Client: What does a binder face on this DUF4142 domain-containing protein from Halomonas?

Consultant: A mostly helical surface where greasy side chains lie among acids and bases. A binder has to cover the nonpolar parts without burying charges that have no partner. All the structures and outcomes we discuss are computed, not measured.

Client: The target sequence is: MQYRRLICISVLLGASLGPVSAETGMTRQALLATLDALHQRQAEIAALAEQRAERAEVRDLADALRQDHRILDEWLDQAAEGNTDDATANLPGSEAYQQLQTLEGEEFDAAFLRYQAQFHEQTLTLLEQNRPEDSALSSYTNLLKVTHEAMRKHLALIQAER

The starting design, an 84-residue minibinder, is: DDEEEDREDRRAAFRLFRGILRQIARLLERAANNGSDNVREKVLEALELLVEDFEELSRSGDFGDKVEKYRDEYYKVTDDYDSA

Backbone model:
């Protein structure tokens, strides 16, 4: 007899589902420019991990995050239609990123996982504060929804390696 | 064409979630080899979130056949976890 875990997922209540009336007021263009910069940071981080990480698991995670962020960034570029403002370099955890650039080995691994957790937590906050209208299907709405769900999964994967 | 654009969006989402499922499978395999209960708990959390995404994509239409392929991978991953 095969034992399969048929977990009845409580589909009714994702922690993020309640309507939240608070908004930051970012324009669509400003949000997309910020997300573009976030995705580009991930390519830089993955390059560091390739050379500096001690654990193979950290290198594998960095590469997987790079690939996912690249997919999202290519989608974003199409949705932005070339109208991306130049976002400043004030990305989540910039001080922690500078520290990461000076580390190697086990110290790099620990700092990488901490940085990535902070990075994804702050990205989730940004997306939640700029949630699109509950409107008809559009590439912009799809992008933001999928980006949010991918960041949730990334955070769980990152925490699993800590 | 709006329908073509929507189909491209769903393909991108599918590529992402497939990659995440592969990472979950790697973590479960490693946890089985190492006997780490903490890794198994974190991976189970990630898997539960991924199930929600696959169910939503399945309801969207054109992903139905593709989602069924990856449900087999999902059930294999959960069976490996339960058999540990």
């Amino acid at each position: 007899m095969q034992y399969r875990r048929l977990i009845c997922i409580s589909v009714l209540l994702g922690a993020s589902l309640g309507p939240v009336s608070a908004e930051t007021g970012m324009t669509r263009q400003a949000l997309l420019a910020t997300l573009d910069a976030l995705h580009q940071r991930q390519a830089e981080i993955a390059a560091l991990a390739e050379q500096r990480a001690e654990r193979a698991e950290v290198r594998d995670l960095a590469d997987a995050l790079r690939q996912d962020h690249r997919i999202l960034d290519e989608w974003l570029d199409q949705a932005a239609e070339g109208n991306t403002d130049d976002a400043t370099a004030n990305l989540p955890g910039s001080e922690a990123y500078q520290q990461l650039q000076t580390l190697e080995g086990e110290e790099f691994d620990a700092a990488f996982l901490r940085y990535q957790a902070q990075f994804h937590e702050q990205t989730l906050t940004l997306l939640e504060q700029n949630r699109p209208e509950d409107s008809a299907l559009s590439s912009y709405t799809n992008l933001l929804k999928v980006t949010h769900e991918a960041m949730r999964k990334h955070l769980a994967l990152i925490q699993a390696e800590r | 064409d709006d329908e073509e654009e929507d189909r491209e969006d769903r393909r991108a989402a599918f590529r992402l979630f497939r990659g995440i499922l592969r990472q979950i499978a790697r973590l479960l395999e490693r946890a089985a080899n190492n006997g780490s209960d903490n890794v198994r708990e974190k991976v189970l959390e990630a898997l539960e979130l991924l199930v929600e995404d696959f169910e939503e994509l399945s309801r969207s239409g054109d992903f139905g056949d593709k989602v069924e392929k990856y449900r087999d991978e999902y059930y294999k991953v959960t069976d490996d976890y339960d058999s540990a």

How does it sit?

Consultant: Its first helix runs from the target's S139 and W75, past L72, to L157 and E57. Its second lies along the target's E149, K153 and A160.

Client: Trial 1 is A12Y, in the binder's first helix. What happens?

Consultant: The modelled interaction gets stronger. Alanine touches only the target's W75, whereas tyrosine also lies against E74 and Q78 and hydrogen-bonds to Q78. A ring with a polar tip plausibly suits this mix of aromatic and polar neighbours. The A12Y design becomes the current lead.

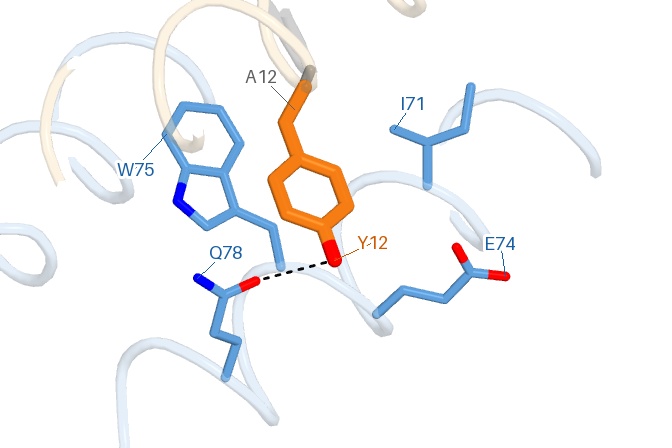
A12Y beside the target's I71, E74, W75 and Q78, with the old side chain gray, the new one orange and target residues blue. Dashes in these pictures mark polar contacts in a single prediction; the text counts only contacts that most of the models share.

Client: What about L16Y+R30P, both in the first helix?

Consultant: The modelled interaction gets much weaker, and no reliable placement emerges. In the current lead, the binder's L16 nestles against the target's D68, L72 and A150, while R30 forms salt bridges with E57 and E161. Tyrosine may be too bulky, and proline removes the charge and can disrupt a helix. Either could be responsible.

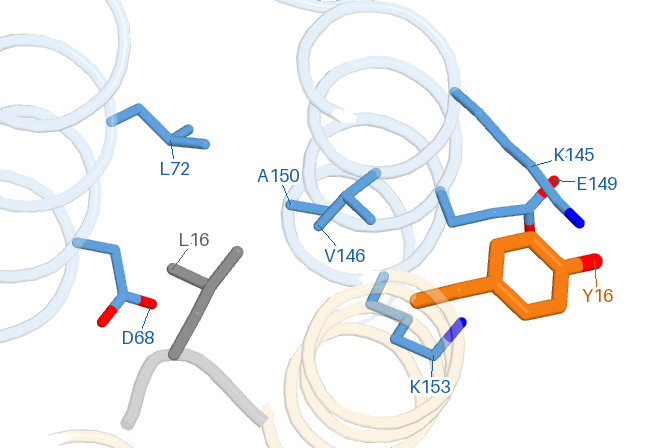
L16Y, with the variant overlaid on the earlier pose, near the target's D68, L72 and A150.

Client: And K42L+V43W, in the second helix?

Consultant: Again the modelled interaction is far weaker, with no trustworthy binding position. The binder's K42 normally rests on the target's Q159 and A160, and V43 grazes A160. Losing the long lysine could matter, as could crowding by tryptophan, but this pair cannot separate them.

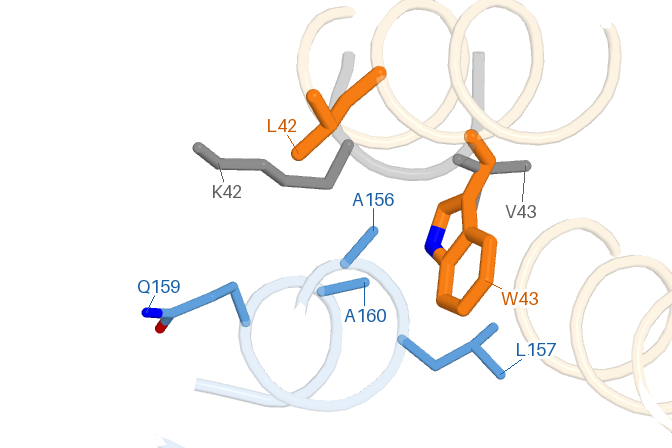
K42L+V43W, with the variant overlaid on the earlier pose, near the target's A156, L157, Q159 and A160.

Client: Trial 4 is G19T+V43A, one in each helix.

Consultant: This strengthens the modelled interaction. Glycine has no lasting contact, but threonine hydrogen-bonds to the target's D68, while A43 gives up valine's faint touch on A160. Elsewhere, the binder's L27 gains A160, E45 gains A156 and N38 hydrogen-bonds to the backbone of Q159, though contacts with V146 go. A hydroxyl is a natural partner for aspartate, but neither substitution can take sole credit. Both join A12Y in the current lead.

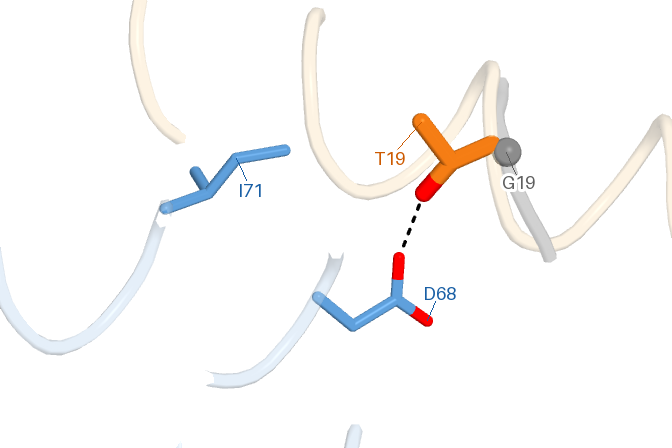
G19T beside the target's D68 and I71.

Client: How does I24F fare, in the first helix?

Consultant: The modelled interaction weakens sharply. Isoleucine only skims the target's L157, while phenylalanine presses against K153, A156 and L157. Meanwhile the binder loses its L27 contact with L157, the R30 salt bridge to E57 and the N38 hydrogen bond. The ring seems to gain its contacts by wedging its neighbours away.

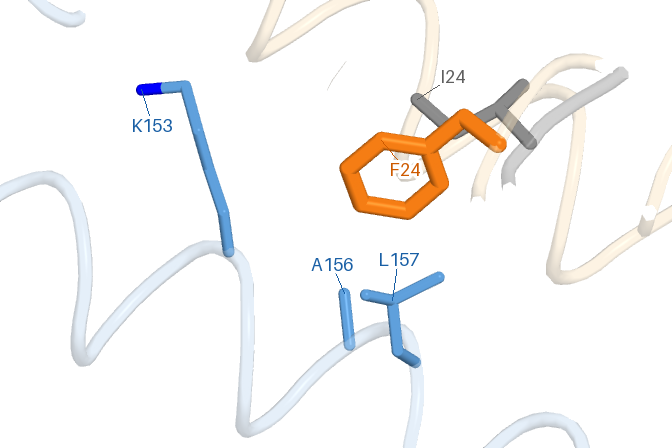
I24F, with the old binder overlaid on the new pose, beside the target's K153, A156 and L157.

Client: Trial 6 combines L27I in the first helix with S36N in a loop.

Consultant: The modelled interaction gets weaker. The binder's L27 spans the target's L157 and A160, but isoleucine keeps only L157, and the R30 bridge to E57 and the N38 hydrogen bond disappear. Position 36 has no consistent contact either way. Branching nearer the backbone may fit poorly at 27, though an indirect effect of S36N remains possible.

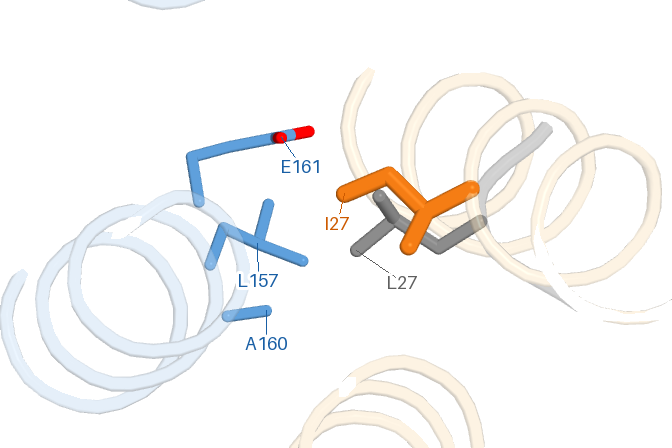
L27I beside the target's L157, A160 and E161.

Client: What does R15K+V39L do, with one in each helix?

Consultant: It leaves the modelled interaction about the same. Lysine keeps arginine's contact with the target's I71 but not its salt bridge to E74, and L39 settles onto A160, which valine only brushes. The binder shifts, adding contacts with I71 and H154 while losing others, including the N38 hydrogen bond. Gains and losses may cancel, and the current lead stays.

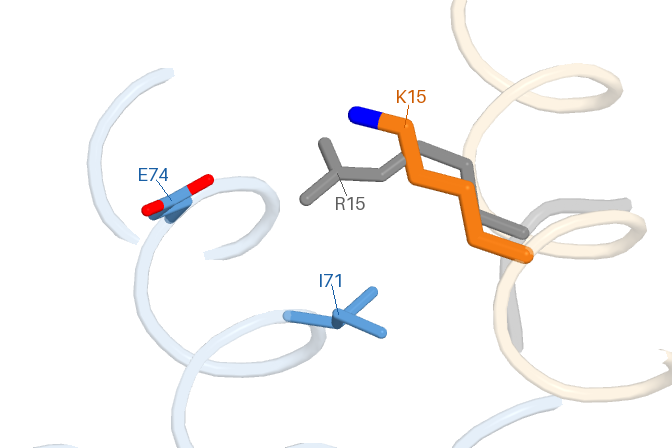
R15K beside the target's I71 and E74.

Client: And D53F, in the second helix?

Consultant: That makes the modelled interaction much weaker. The binder's D53 sits close to the like-charged E149 on the target, but also forms a salt bridge with K153. Phenylalanine lies against V146 and E149 and sacrifices that bridge, and the R30 link to E57 and the N38 hydrogen bond go too. The charge pair appears to be worth more than relief from repulsion, although the ring's bulk may also hurt.

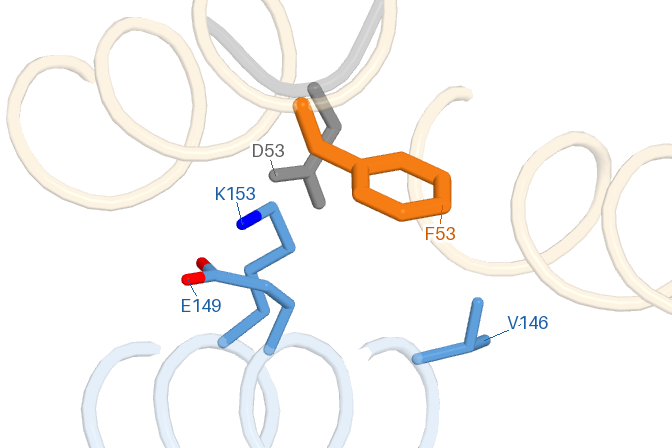
D53F beside the target's V146, E149 and K153.

Client: Trial 9 is S60D, in a binder loop.

Consultant: The modelled interaction is essentially unchanged. Serine has no regular partner, and aspartate just grazes the target's Q2. This position probably lies too far outside the interface for the charge to matter.

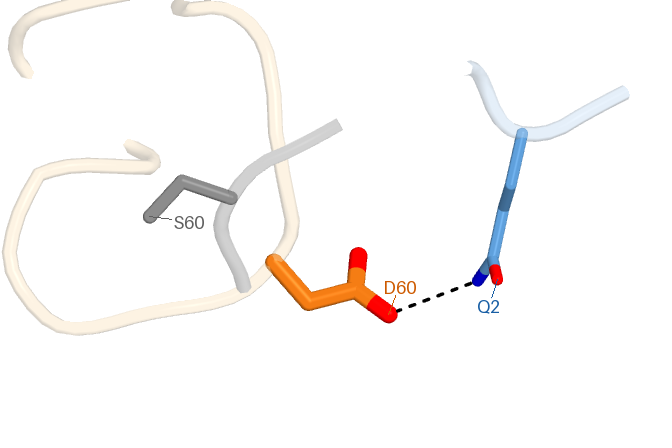
S60D, with the old binder overlaid on the new pose, near the target's Q2.

Client: What comes of Q23N, in the first helix?

Consultant: There is little change in the modelled interaction. Glutamine rests against the target's A64 and L157, and the shorter asparagine hardly reaches them. The binder's L16 also loses A150, and L27 loses A160. The contacts don't explain why these losses cost so little.

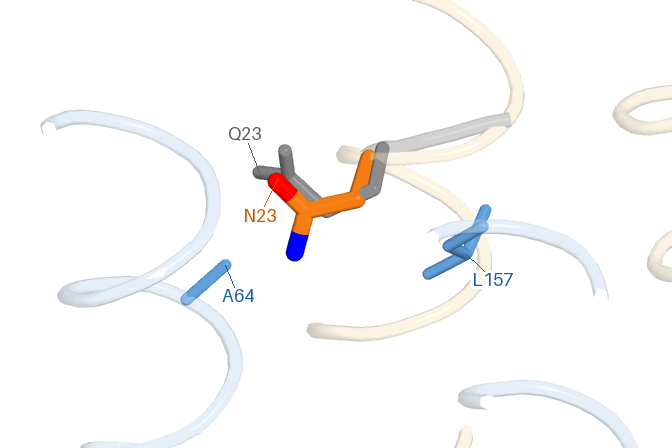
Q23N, with the old binder overlaid on the new pose, beside the target's A64 and L157.

Client: How about A13L+V39L, one in each helix?

Consultant: The modelled interaction holds about level. Position 13 trades the target's W75 for V146, and L39 again meets A160. The binder shifts, gaining contact with I71 and losing the N38 hydrogen bond, much as in trial 7. The shared V39L may therefore drive the movement.

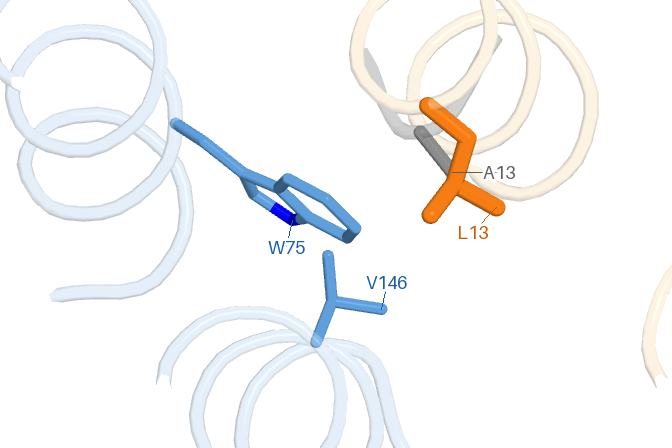
A13L beside the target's W75 and V146.

Client: Trial 12 is E56D, in the second helix.

Consultant: No real difference appears in the modelled interaction. Glutamate forms a salt bridge with the target's K145, which the shorter aspartate fails to keep. That bridge seems dispensable, perhaps because water competes well for charges at the edge of an interface.

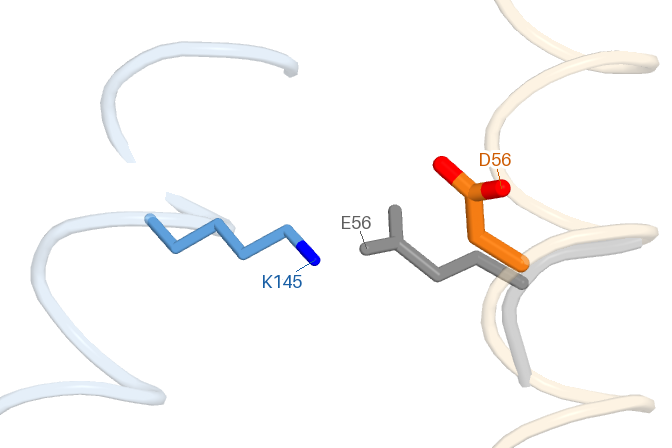
E56D near the target's K145.

Client: And V39I, in the same helix?

Consultant: The modelled interaction stays roughly where it is. Isoleucine, like valine, only skims the target's A160. The binder's R30 bridge to E57 and E56 bridge to K145 both lapse, which suggests that losing the E57 bridge cannot alone explain the earlier setbacks.

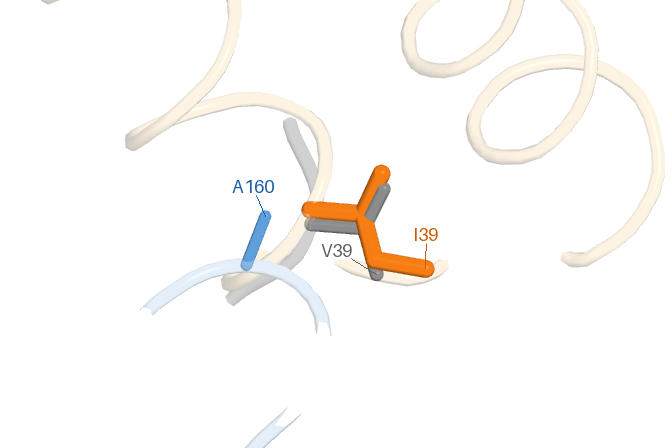
V39I, with the old binder overlaid on the new pose, near the target's A160.

Client: What happens with K42A, also in the second helix?

Consultant: The modelled interaction becomes far weaker. The binder adopts a different pose, with position 42 against the target's E149, A150 and K153 instead of Q159 and A160. This single substitution points to K42 as a residue that holds the binder in register. With no salt bridge seen for it, its long side chain may matter through fit, though a role for its charge is not excluded.

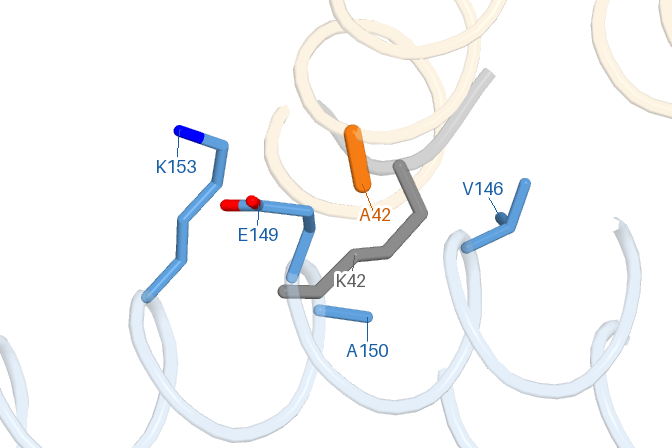
K42A, with the old binder overlaid on the new pose, near the target's V146, E149, A150 and K153.

Client: Trial 15 is L16H, in the first helix.

Consultant: It greatly weakens the modelled interaction, and the binder finds no dependable position. Leucine fits against the target's D68, L72 and A150, whereas histidine is flat and polar. With nothing else changed, the likely reading is that this spot needs leucine's nonpolar shape.

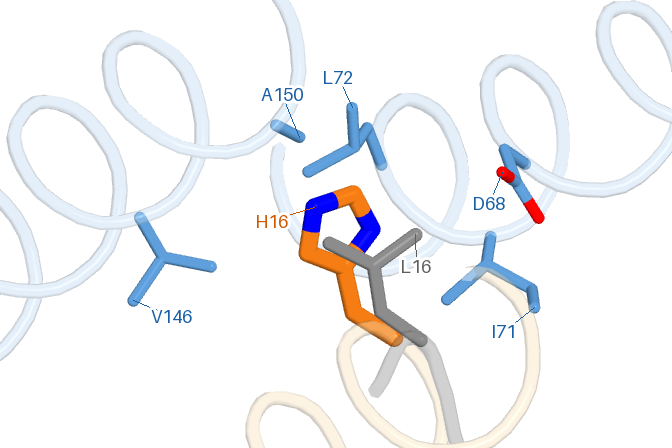
L16H, with the variant overlaid on the earlier pose, near the target's D68, L72 and A150.

Client: What of L27A+L50Q, one in each helix?

Consultant: The modelled interaction comes out about even. Alanine loses the target's A160 and scarcely reaches L157, while Q50 keeps leucine's contact with K153 and adds a hydrogen bond to it. The binder's I24 and A46 close in on L157, and Q23 hydrogen-bonds to D68. These gains may offset the smaller side chain. Leucine is thus not essential at 27 in this pairing, so trial 6 is unlikely to reflect lost A160 contact alone.

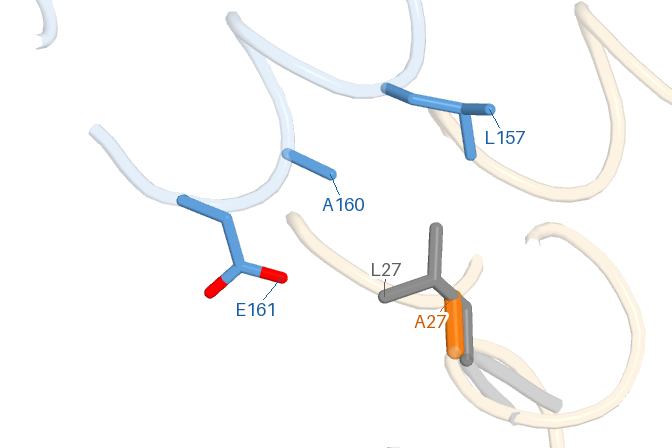
L27A beside the target's L157, A160 and E161.

Client: Trial 17 is E5R+L16Q, both in the first helix.

Consultant: The modelled interaction is much weaker, and no credible pose forms. The binder's E5, which lies against the target's S139, has its charge reversed, and a polar amide replaces the leucine that meets L72 and A150. The histidine result makes L16Q the likelier cause, but E5R is not tested alone.

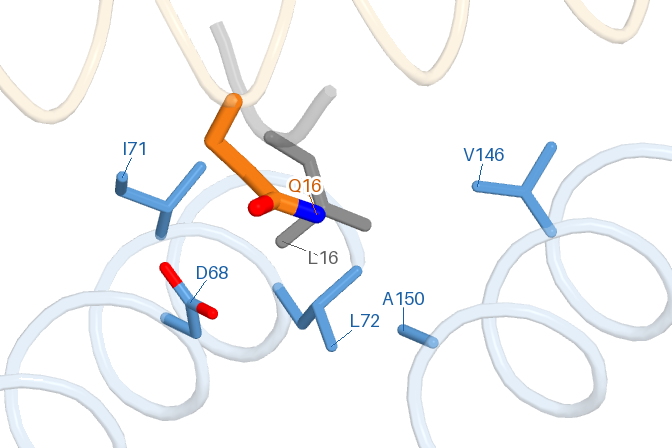
L16Q, with the variant overlaid on the earlier pose, near the target's D68, L72 and A150.

Client: And L16A+A46E, one in each helix?

Consultant: The modelled interaction weakens by a wide margin. A16 keeps none of leucine's contacts, and E46 loses alanine's light touch on the target's K153, A156 and L157. The binder shifts, and its D9 loses a hydrogen bond to N142. Alanine may leave a gap and glutamate may not fit, so the blame could be shared.

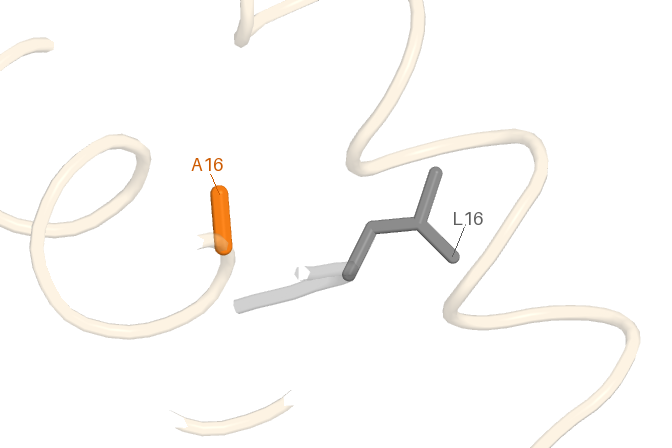
L16A, with the old binder overlaid on the new pose and no target residue near enough to draw.

Client: Which design is best overall?

Consultant: The trial 4 design, A12Y+G19T+V43A. Its modelled interaction is far stronger than that of the start, and its interface is predicted with confidence. Its sequence is: DDEEEDREDRRYAFRLFRTILRQIARLLERAANNGSDNVREKALEALELLVEDFEELSRSGDFGDKVEKYRDEYYKVTDDYDSA

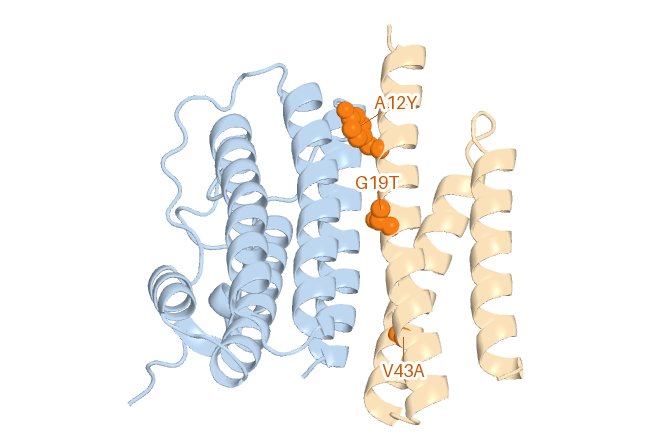
The final complex, with the target pale blue, the binder pale orange and the side chains that differ from the start as orange spheres.

Client: So what does this target want from a binder?

Consultant: The predictions favor leucine at binder position 16 against the target's L72 and A150, lysine at 42 along Q159 and A160, and an acid at 53 paired with K153. They favor tyrosine at 12 for W75 and Q78. Threonine at 19, bonding to D68, and alanine at 43 are supported only as a pair. The binder's D9 hydrogen-bonds to W75, S139 and N142, and R30 pairs with E161, though neither is tested alone.

Binder positions 15, 23, 39, 56 and 60 tolerate the modest changes tried. The predictions argue against replacing L16, shortening K42, or putting a bulky ring at 24 or 53. On this surface, added contact seems to help only when the rest of the binder stays well seated.